# Minibinder substitutions against an Alicyclobacillus YabP/YqfC protein

The target is a YabP/YqfC family sporulation protein from Alicyclobacillus, and the sequence used may represent just one domain.

Target sequence: MPGWKSRLKQSATEMLKLPPDALLDVSRVTCVDGKNVVVENARRLLKVESEEVTLDLGDHILALHGHDFEIILVTDREVHVKGQVARLEYMAHGRDVP

Starting binder, 67 residues: SRRRRRILSARARFRDGDQEFEVEIERDRRTGRYRLRIEVKRGDPAISLALLLRIYRAARRVLAALQ

A model of the two together, with the target as the first chain:
């Protein structure tokens, strides 16, 4: 007798064990020890200076303020920034707002 | 030997359309890691991720040619 296939029927919730950001094209920002920032799924680099790095994430703009910022790795999905992070902020990004 | 330079560096200028970049790249020979600084000298200061990746790769090639 075949087992209960619909009873093996783990609900649809078990099919969605992946983190939400793995299913959505969202950005992710990871700051390690205030010195390493990994930015996933950024769209554009808007500014890179020793005291400020600004990235367009789509719906938000990410601004890093601090010192000694350098880009240490770039892939098709990630930008890695090393430096001393004093402040990290998300700002709204409106295409039609000045 | 310990007398060899540990940090290799190069500076290069790149153009893409109306944008021009000055790029400084370093490689730590001991760790193999890179560090990149970019200044947009002309044109739109915004750099798409695709362009940034192209610049990064090109800068690494320039640095490799000096070894």
């Amino acid at each position: 007798m075949p087992g209960w296939k619909s009873r093996l029927k783990q609900s649809a919730t078990e099919m969605l064990k992946l983190p939400p950001d793995a299913l959505l094209d969202v950005s992710r920002v990871t700051c390690v020890d205030g010195k390493n920032v990994v930015v996933e799924n950024a769209r554009r680099l808007l500014k890179v200076e020793s005291e400020e790095v600004t990235l367009d994430l789509g719906d938000h703009i990410l601004a890093l303020h601090g010192h000694d910022f350098e880009i240490i790795l770039v892939t098709d999905r990630e930008v890695h920034v090393k430096g001393q992070v004093a402040r990290l902020e998300y700002m709204a990004h409106g295409r039609d707002v000045p | 030997s310990r007398r060899r330079r540990r940090i290799l560096s190069a500076r290069a200028r790149f153009r893409d359309g109306d944008q021009e970049f000055e790029v400084e790249i370093e490689r730590d020979r001991r760790t193999g890691r890179y560090r990149l600084r970019i200044e947009v000298k002309r044109g739109d200061p915004a750099i798409s991720l695709a362009l940034l990746l192209r610049i990064y790769r090109a800068a690494r090639r320039v640095l490799a040619a000096l070894q």

The site on the target comprised strand residues R43–L46, V48, E70–V74, E78, V79 and K82, and loop residues A42 and T75–R77. The binder met it with its third strand, the following loop and its helix. All structures and binding effects here came from computation rather than experiment. Each step was compared with the parent, the best design up to that point.

Step 1. R35H with Y56L was predicted to be strongly deleterious. In the parent, binder R35 formed a salt bridge with target E70 and lay against I72, while binder Y56 covered target L73 and V74. The variant could not be placed reliably. Histidine is shorter than arginine and mostly uncharged, and leucine lacks tyrosine's ring and hydroxyl, so either change could have mattered.

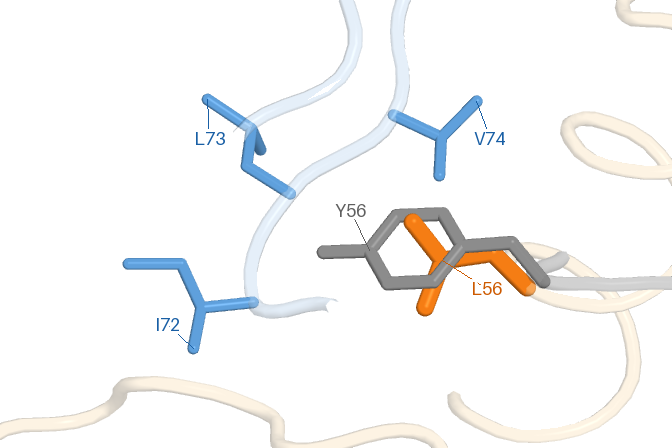
Y56L overlaid on the parent's pose by target I72, L73 and V74, with the old side chain gray, the new one orange and target residues blue. Throughout, dashed lines are the polar contacts of just the one model drawn; only those that persist from model to model count as bonds in the text.

Step 2. Y34F and P45G together were predicted to be deleterious. Binder Y34 had only grazed target I71 and I72, and binder P45 had grazed target L45 and L46. Such light contacts did not explain why the binding mode became uncertain, although glycine may have loosened a loop that proline had restrained.

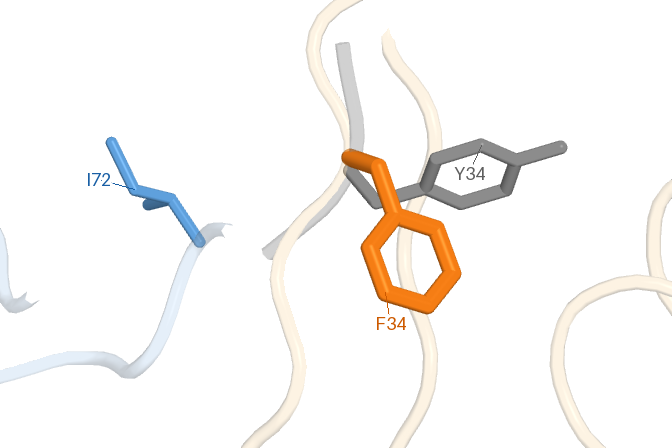
Y34F overlaid on the parent's pose beside target I72.

Step 3. Combining I47E, L49K and L52A had a strongly deleterious predicted effect. Binder I47 and L49 had made backbone hydrogen bonds to target L45 and R43, respectively, and binder L52 had nestled among target L45, I71, V74 and V79. No dependable complex emerged, plausibly because two charges and a small alanine left this hydrophobic surface poorly covered.

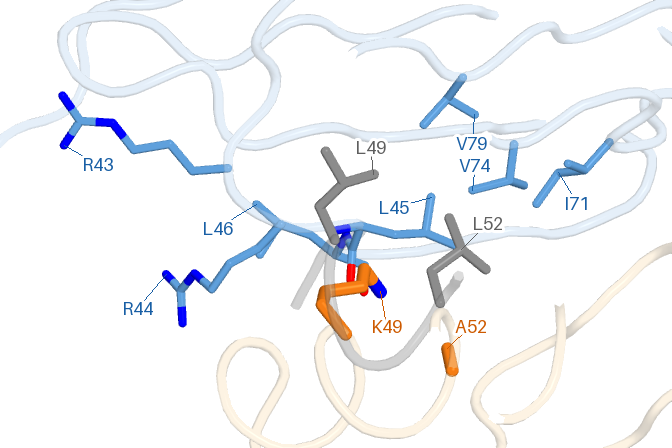
L49K and L52A superimposed on the parent's pose, with target R43–L46, I71, V74 and V79.

Step 4. S48P was predicted to be beneficial and was carried forward. Serine and proline alike merely brushed target R43 and R44, and binder A46 lost its contact with target L46. New contacts therefore did not account for the gain. Proline may have stiffened the loop between binder I47 and L49, both of which bonded to the target backbone.

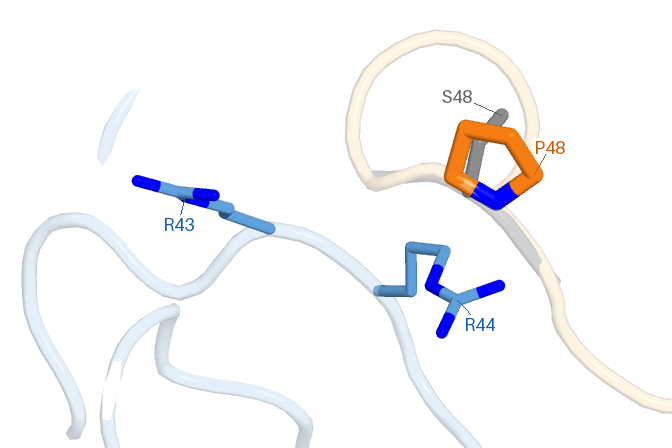
S48P next to target R43 and R44.

Step 5. The prediction for D44W, P48Y and L52Y was strongly deleterious. Binder D44 had made no lasting target contact, P48 sat at the rim, and L52 occupied the hydrophobic patch around target L45 and V74. The variant had no trustworthy placement. Tyrosine may have crowded that patch, and the newly gained proline was also gone.

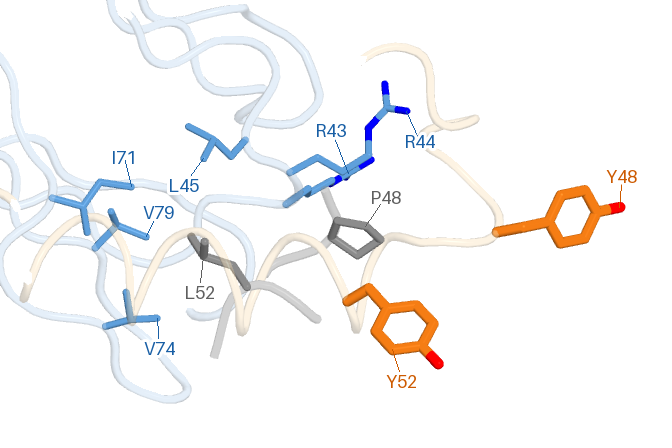
L52Y and P48Y overlaid on the parent's pose, near target R43–L45, I71, V74 and V79.

Step 6. R35N, P45V and I47E were predicted to be strongly deleterious as a set, leaving the binder's position unresolved. Asparagine could not reproduce binder R35's salt bridge to target E70, valine removed a loop proline, and glutamate put a charge where binder I47 had rested against target L45. Their contributions could not be separated.

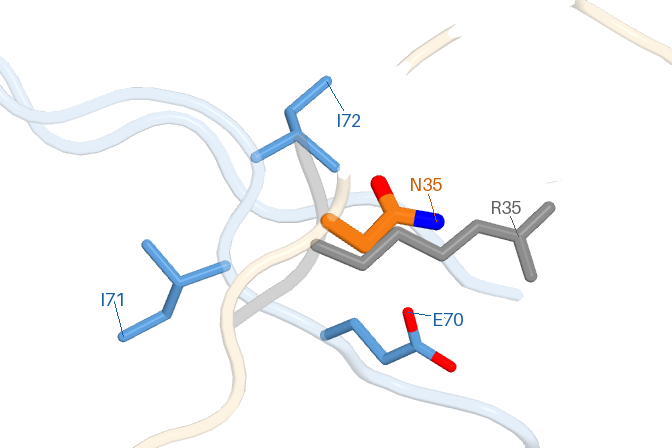
R35N superimposed on the parent's pose beside target E70, I71 and I72.

Step 7. Q19R was predicted to be neutral and was not kept. Neither side chain at this position, on the binder's second strand, engaged the target steadily. Binder L52 lost its contact with target I71 at no evident cost.

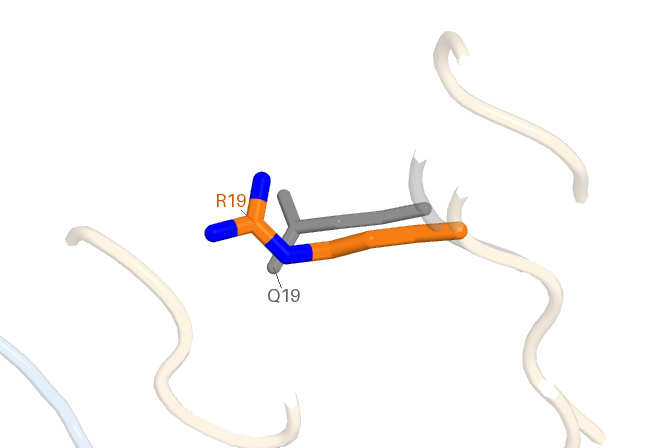
Q19R, with no target residue close enough to be drawn.

Step 8. A strongly deleterious effect was predicted for I47T, L52H and Y56K. The parent's side chains had covered target L45, I71, L73, V74 and V79, and binder Y56 also hydrogen-bonded to the backbone of target I72. No reliable binding mode remained. All three replacements were more polar, which probably suited this largely nonpolar surface poorly.

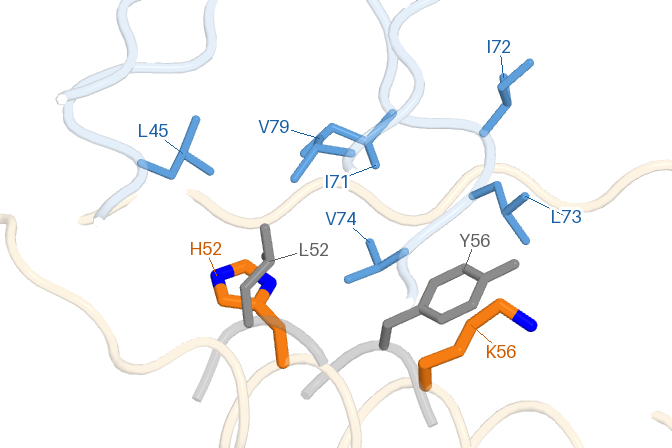
L52H and Y56K overlaid on the parent's pose, with target L45, I71–V74 and V79.

Step 9. I38W paired with D44E was predicted to be strongly deleterious. Binder I38 had made only glancing contact with target V48, and binder D44 had no steady partner. The variant could not be positioned with confidence. Tryptophan might have been too bulky for the space, but the contacts alone did not show this.

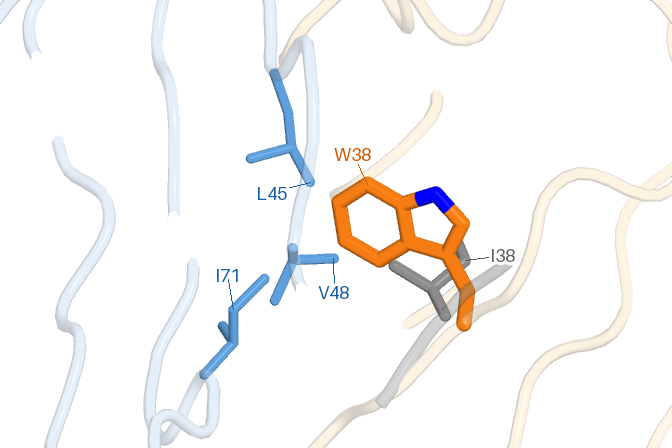
I38W superimposed on the parent's pose near target L45, V48 and I71.

Step 10. R33E with V40T was predicted to be beneficial, and both entered the parent. Binder R33 had placed its positive charge near target K82, whereas E33 formed a salt bridge with that lysine and also lay against target I72. Binder position 40 stayed clear of the target. Replacing repulsion with attraction was a plausible explanation, but neither substitution was tested alone.

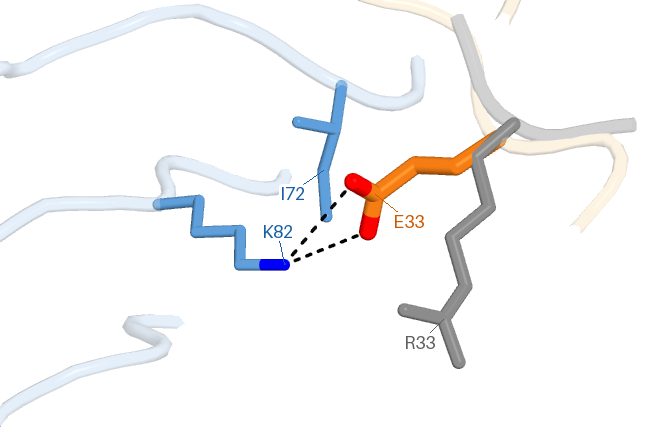
R33E beside target I72 and K82.

Step 11. For R35M and I38S, the predicted effect was strongly deleterious, and the placement was again doubtful. Methionine kept a long side chain at binder position 35 but had no charge to pair with target E70. Serine replaced the isoleucine that had skimmed target V48, and may also have destabilized the binder's strand.

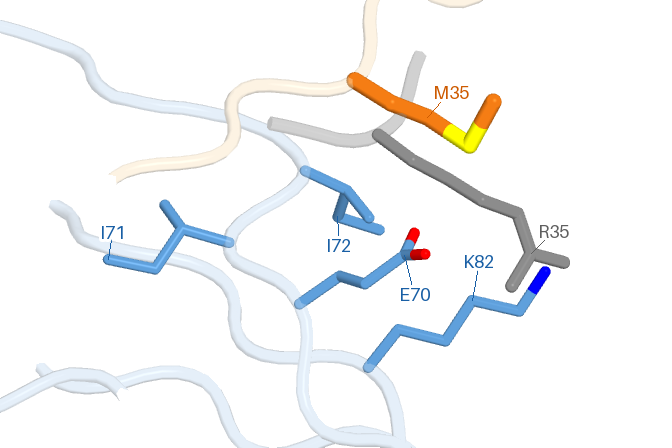
R35M with target E70, I71, I72 and K82.

Step 12. A59G came out neutral in the prediction, so the parent stayed. This position in the binder's helix had no sustained target contact before or after. Glycine often weakens helices, but no cost was apparent here.

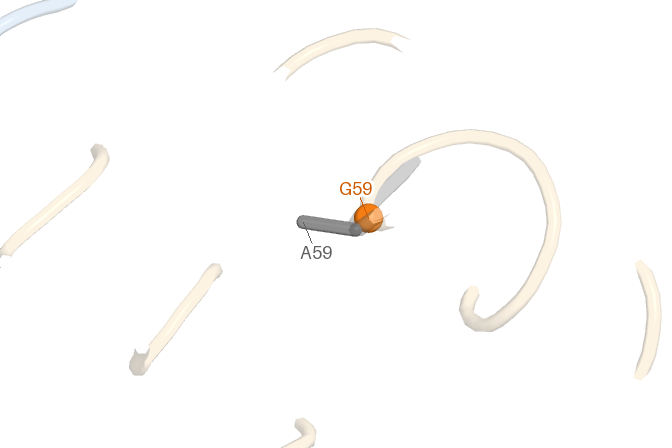
A59G, with no target residue near enough to appear.

Step 13. E33K and L36M were jointly predicted to be neutral and were not retained. Binder K33 lost the contacts with target I72 and K82, including the salt bridge. Binder M36 preserved leucine's backbone hydrogen bond and side-chain contact with target I71. Unless methionine compensated, the salt bridge was dispensable, which cautioned against crediting it with the gain in step 10.

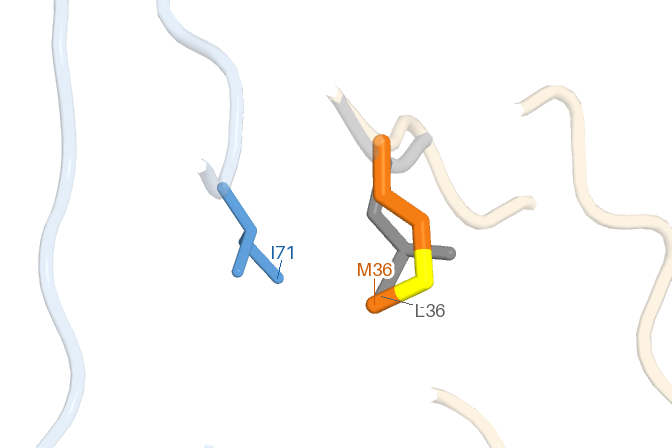
L36M against target I71.

Step 14. R35K was predicted to be neutral, and arginine stayed. Lysine maintained the contact and salt bridge with target E70, while like-charge approaches between binder 35 and target K82, and between binder E26 and target E70, disappeared. Set beside the histidine, asparagine and methionine variants, this suggested that positive charge mattered here, although each of those carried other substitutions.

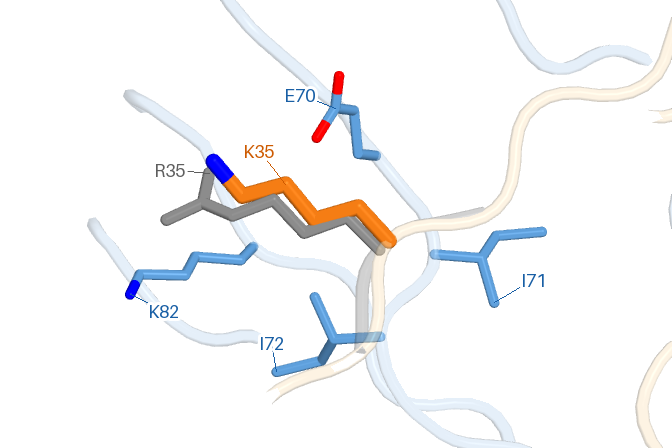
R35K near target E70, I71, I72 and K82.

Step 15. R37K, P45S and L52D together were predicted to be strongly deleterious, with no credible complex. Lysine could in principle have kept binder R37's salt bridge to target E70, while serine removed the loop proline. Aspartate was the likeliest cause, since it introduced a charge where binder L52 had met target L45, V74 and V79.

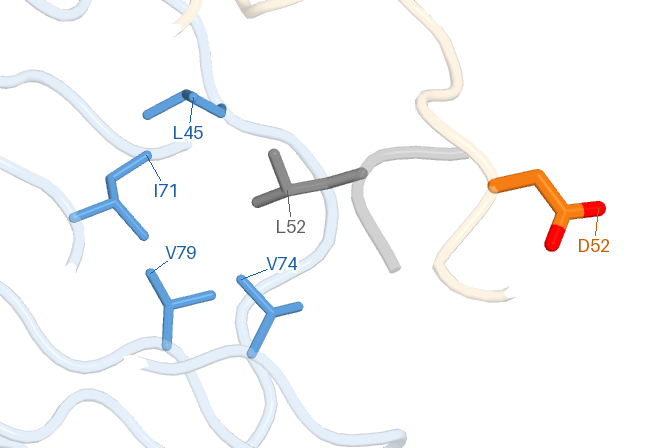
L52D overlaid on the parent's pose among target L45, I71, V74 and V79.

Step 16. The combination of R3A, A12F and L53H was predicted to be beneficial and became the parent. Binder positions 3 and 12 had no stable target contacts in either form. Binder H53 lay against target V74, T75 and D76, as leucine had, and may have suited that partly polar edge. Binder L52 lost contact with target V79, and binder E26 no longer lay close to target E70. The gain could not be assigned to any one substitution.

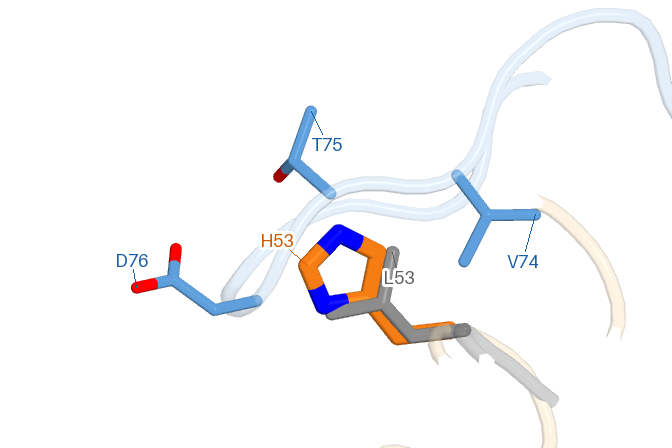
L53H against target V74, T75 and D76.

Step 17. On its own, A46P was predicted to be deleterious. Binder A46 had touched target R44, and proline kept that contact while adding target L46. The extra contact did not help, perhaps because proline imposed an unsuitable shape just before binder I47's backbone bond to the target.

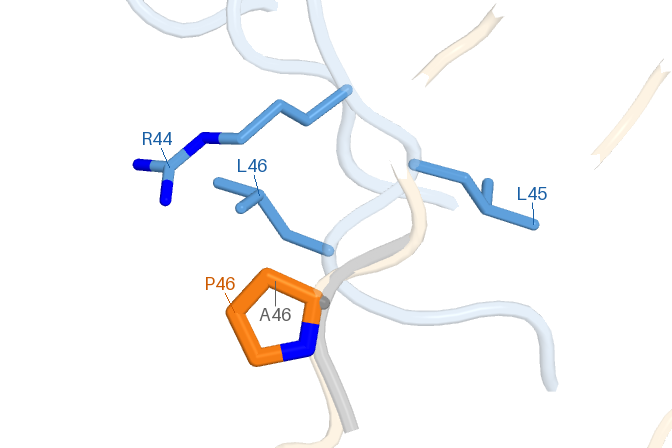
A46P beside target R44, L45 and L46.

Step 18. A46S with L52M also had a deleterious predicted effect. Binder S46 hydrogen-bonded to target R44 and touched L46. Binder M52 kept leucine's contacts with target L45 and V74 and extended to I71 and V79. These added contacts did not explain the decline, though the cost of burying a hydroxyl or ordering a flexible methionine might have contributed.

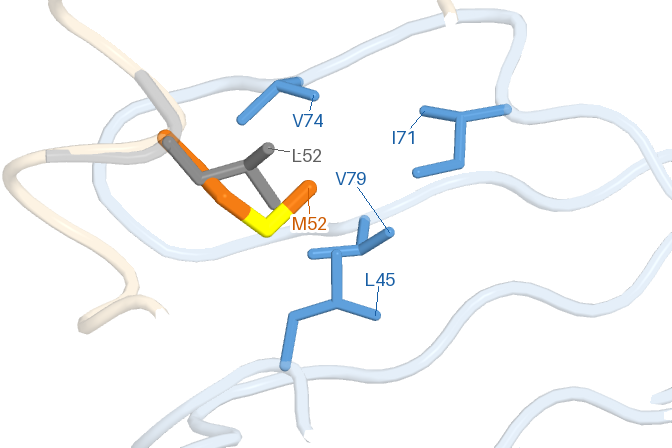
L52M among target L45, I71, V74 and V79.

Step 19. Y34I and A46Y were predicted to be strongly deleterious in combination. Binder I34 settled against target I72, which tyrosine had only grazed, and binder Y46 reached target L46 as well as R44. Every replacement of A46 had now added contact with target L46 and fared worse, hinting that alanine fitted this loop best, although only proline was tested alone.

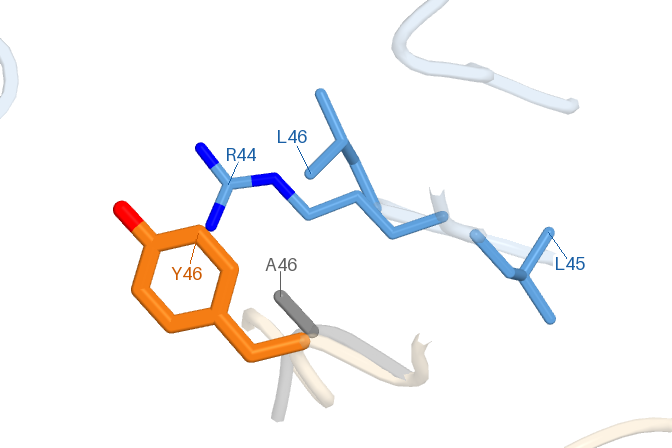
A46Y next to target R44, L45 and L46.

The best design overall came from step 16 and carried R3A, A12F, R33E, V40T, S48P and L53H. It was predicted to bind far better than the starting design, with a confidently modelled interface.

Final binder: SRARRRILSARFRFRDGDQEFEVEIERDRRTGEYRLRIETKRGDPAIPLALLHRIYRAARRVLAALQ

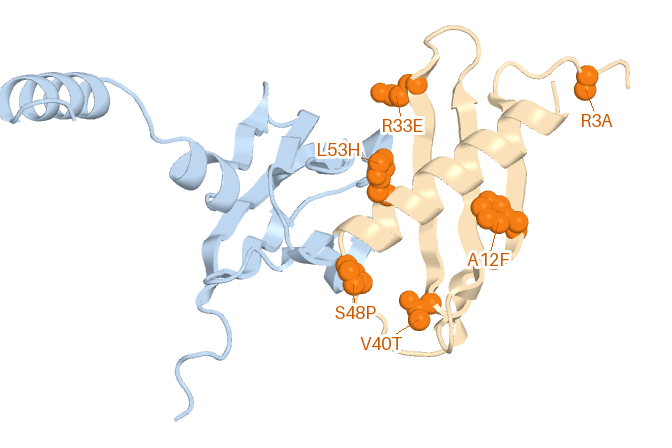
The final complex, with the target pale blue, the binder pale orange and side chains that differ from the start shown as orange spheres.

The predictions favored a binder that paired its backbone with the target's strands: binder 36 with target I71, binder 47 with target L45, and binder 49 with target R43. Leucine or methionine served at binder 36, while isoleucine remained at 47 and leucine at 49. Target L45, L73 and V74 appeared to want hydrophobic cover, supplied by binder L52 and Y56, with the tyrosine also bonding to the backbone of target I72. Target E70 was best met by positive side chains, arginine or lysine at binder 35 and arginine at 37.

Around this core, the favored design had a small alanine at binder 46, proline at 48 and histidine at 53, facing target T75 and D76. Glutamate at binder 33 complemented target K82 but did not appear essential. The predictions argued against losing the charge at binder 35, making 47 or 49 charged, or replacing A46, L52 or Y56. Variants that altered binder Y34, I38 or P45 also fared worse despite those residues' light contacts. Most of these cautions came from combined substitutions, and additional contacts alone were no guide to better predicted binding.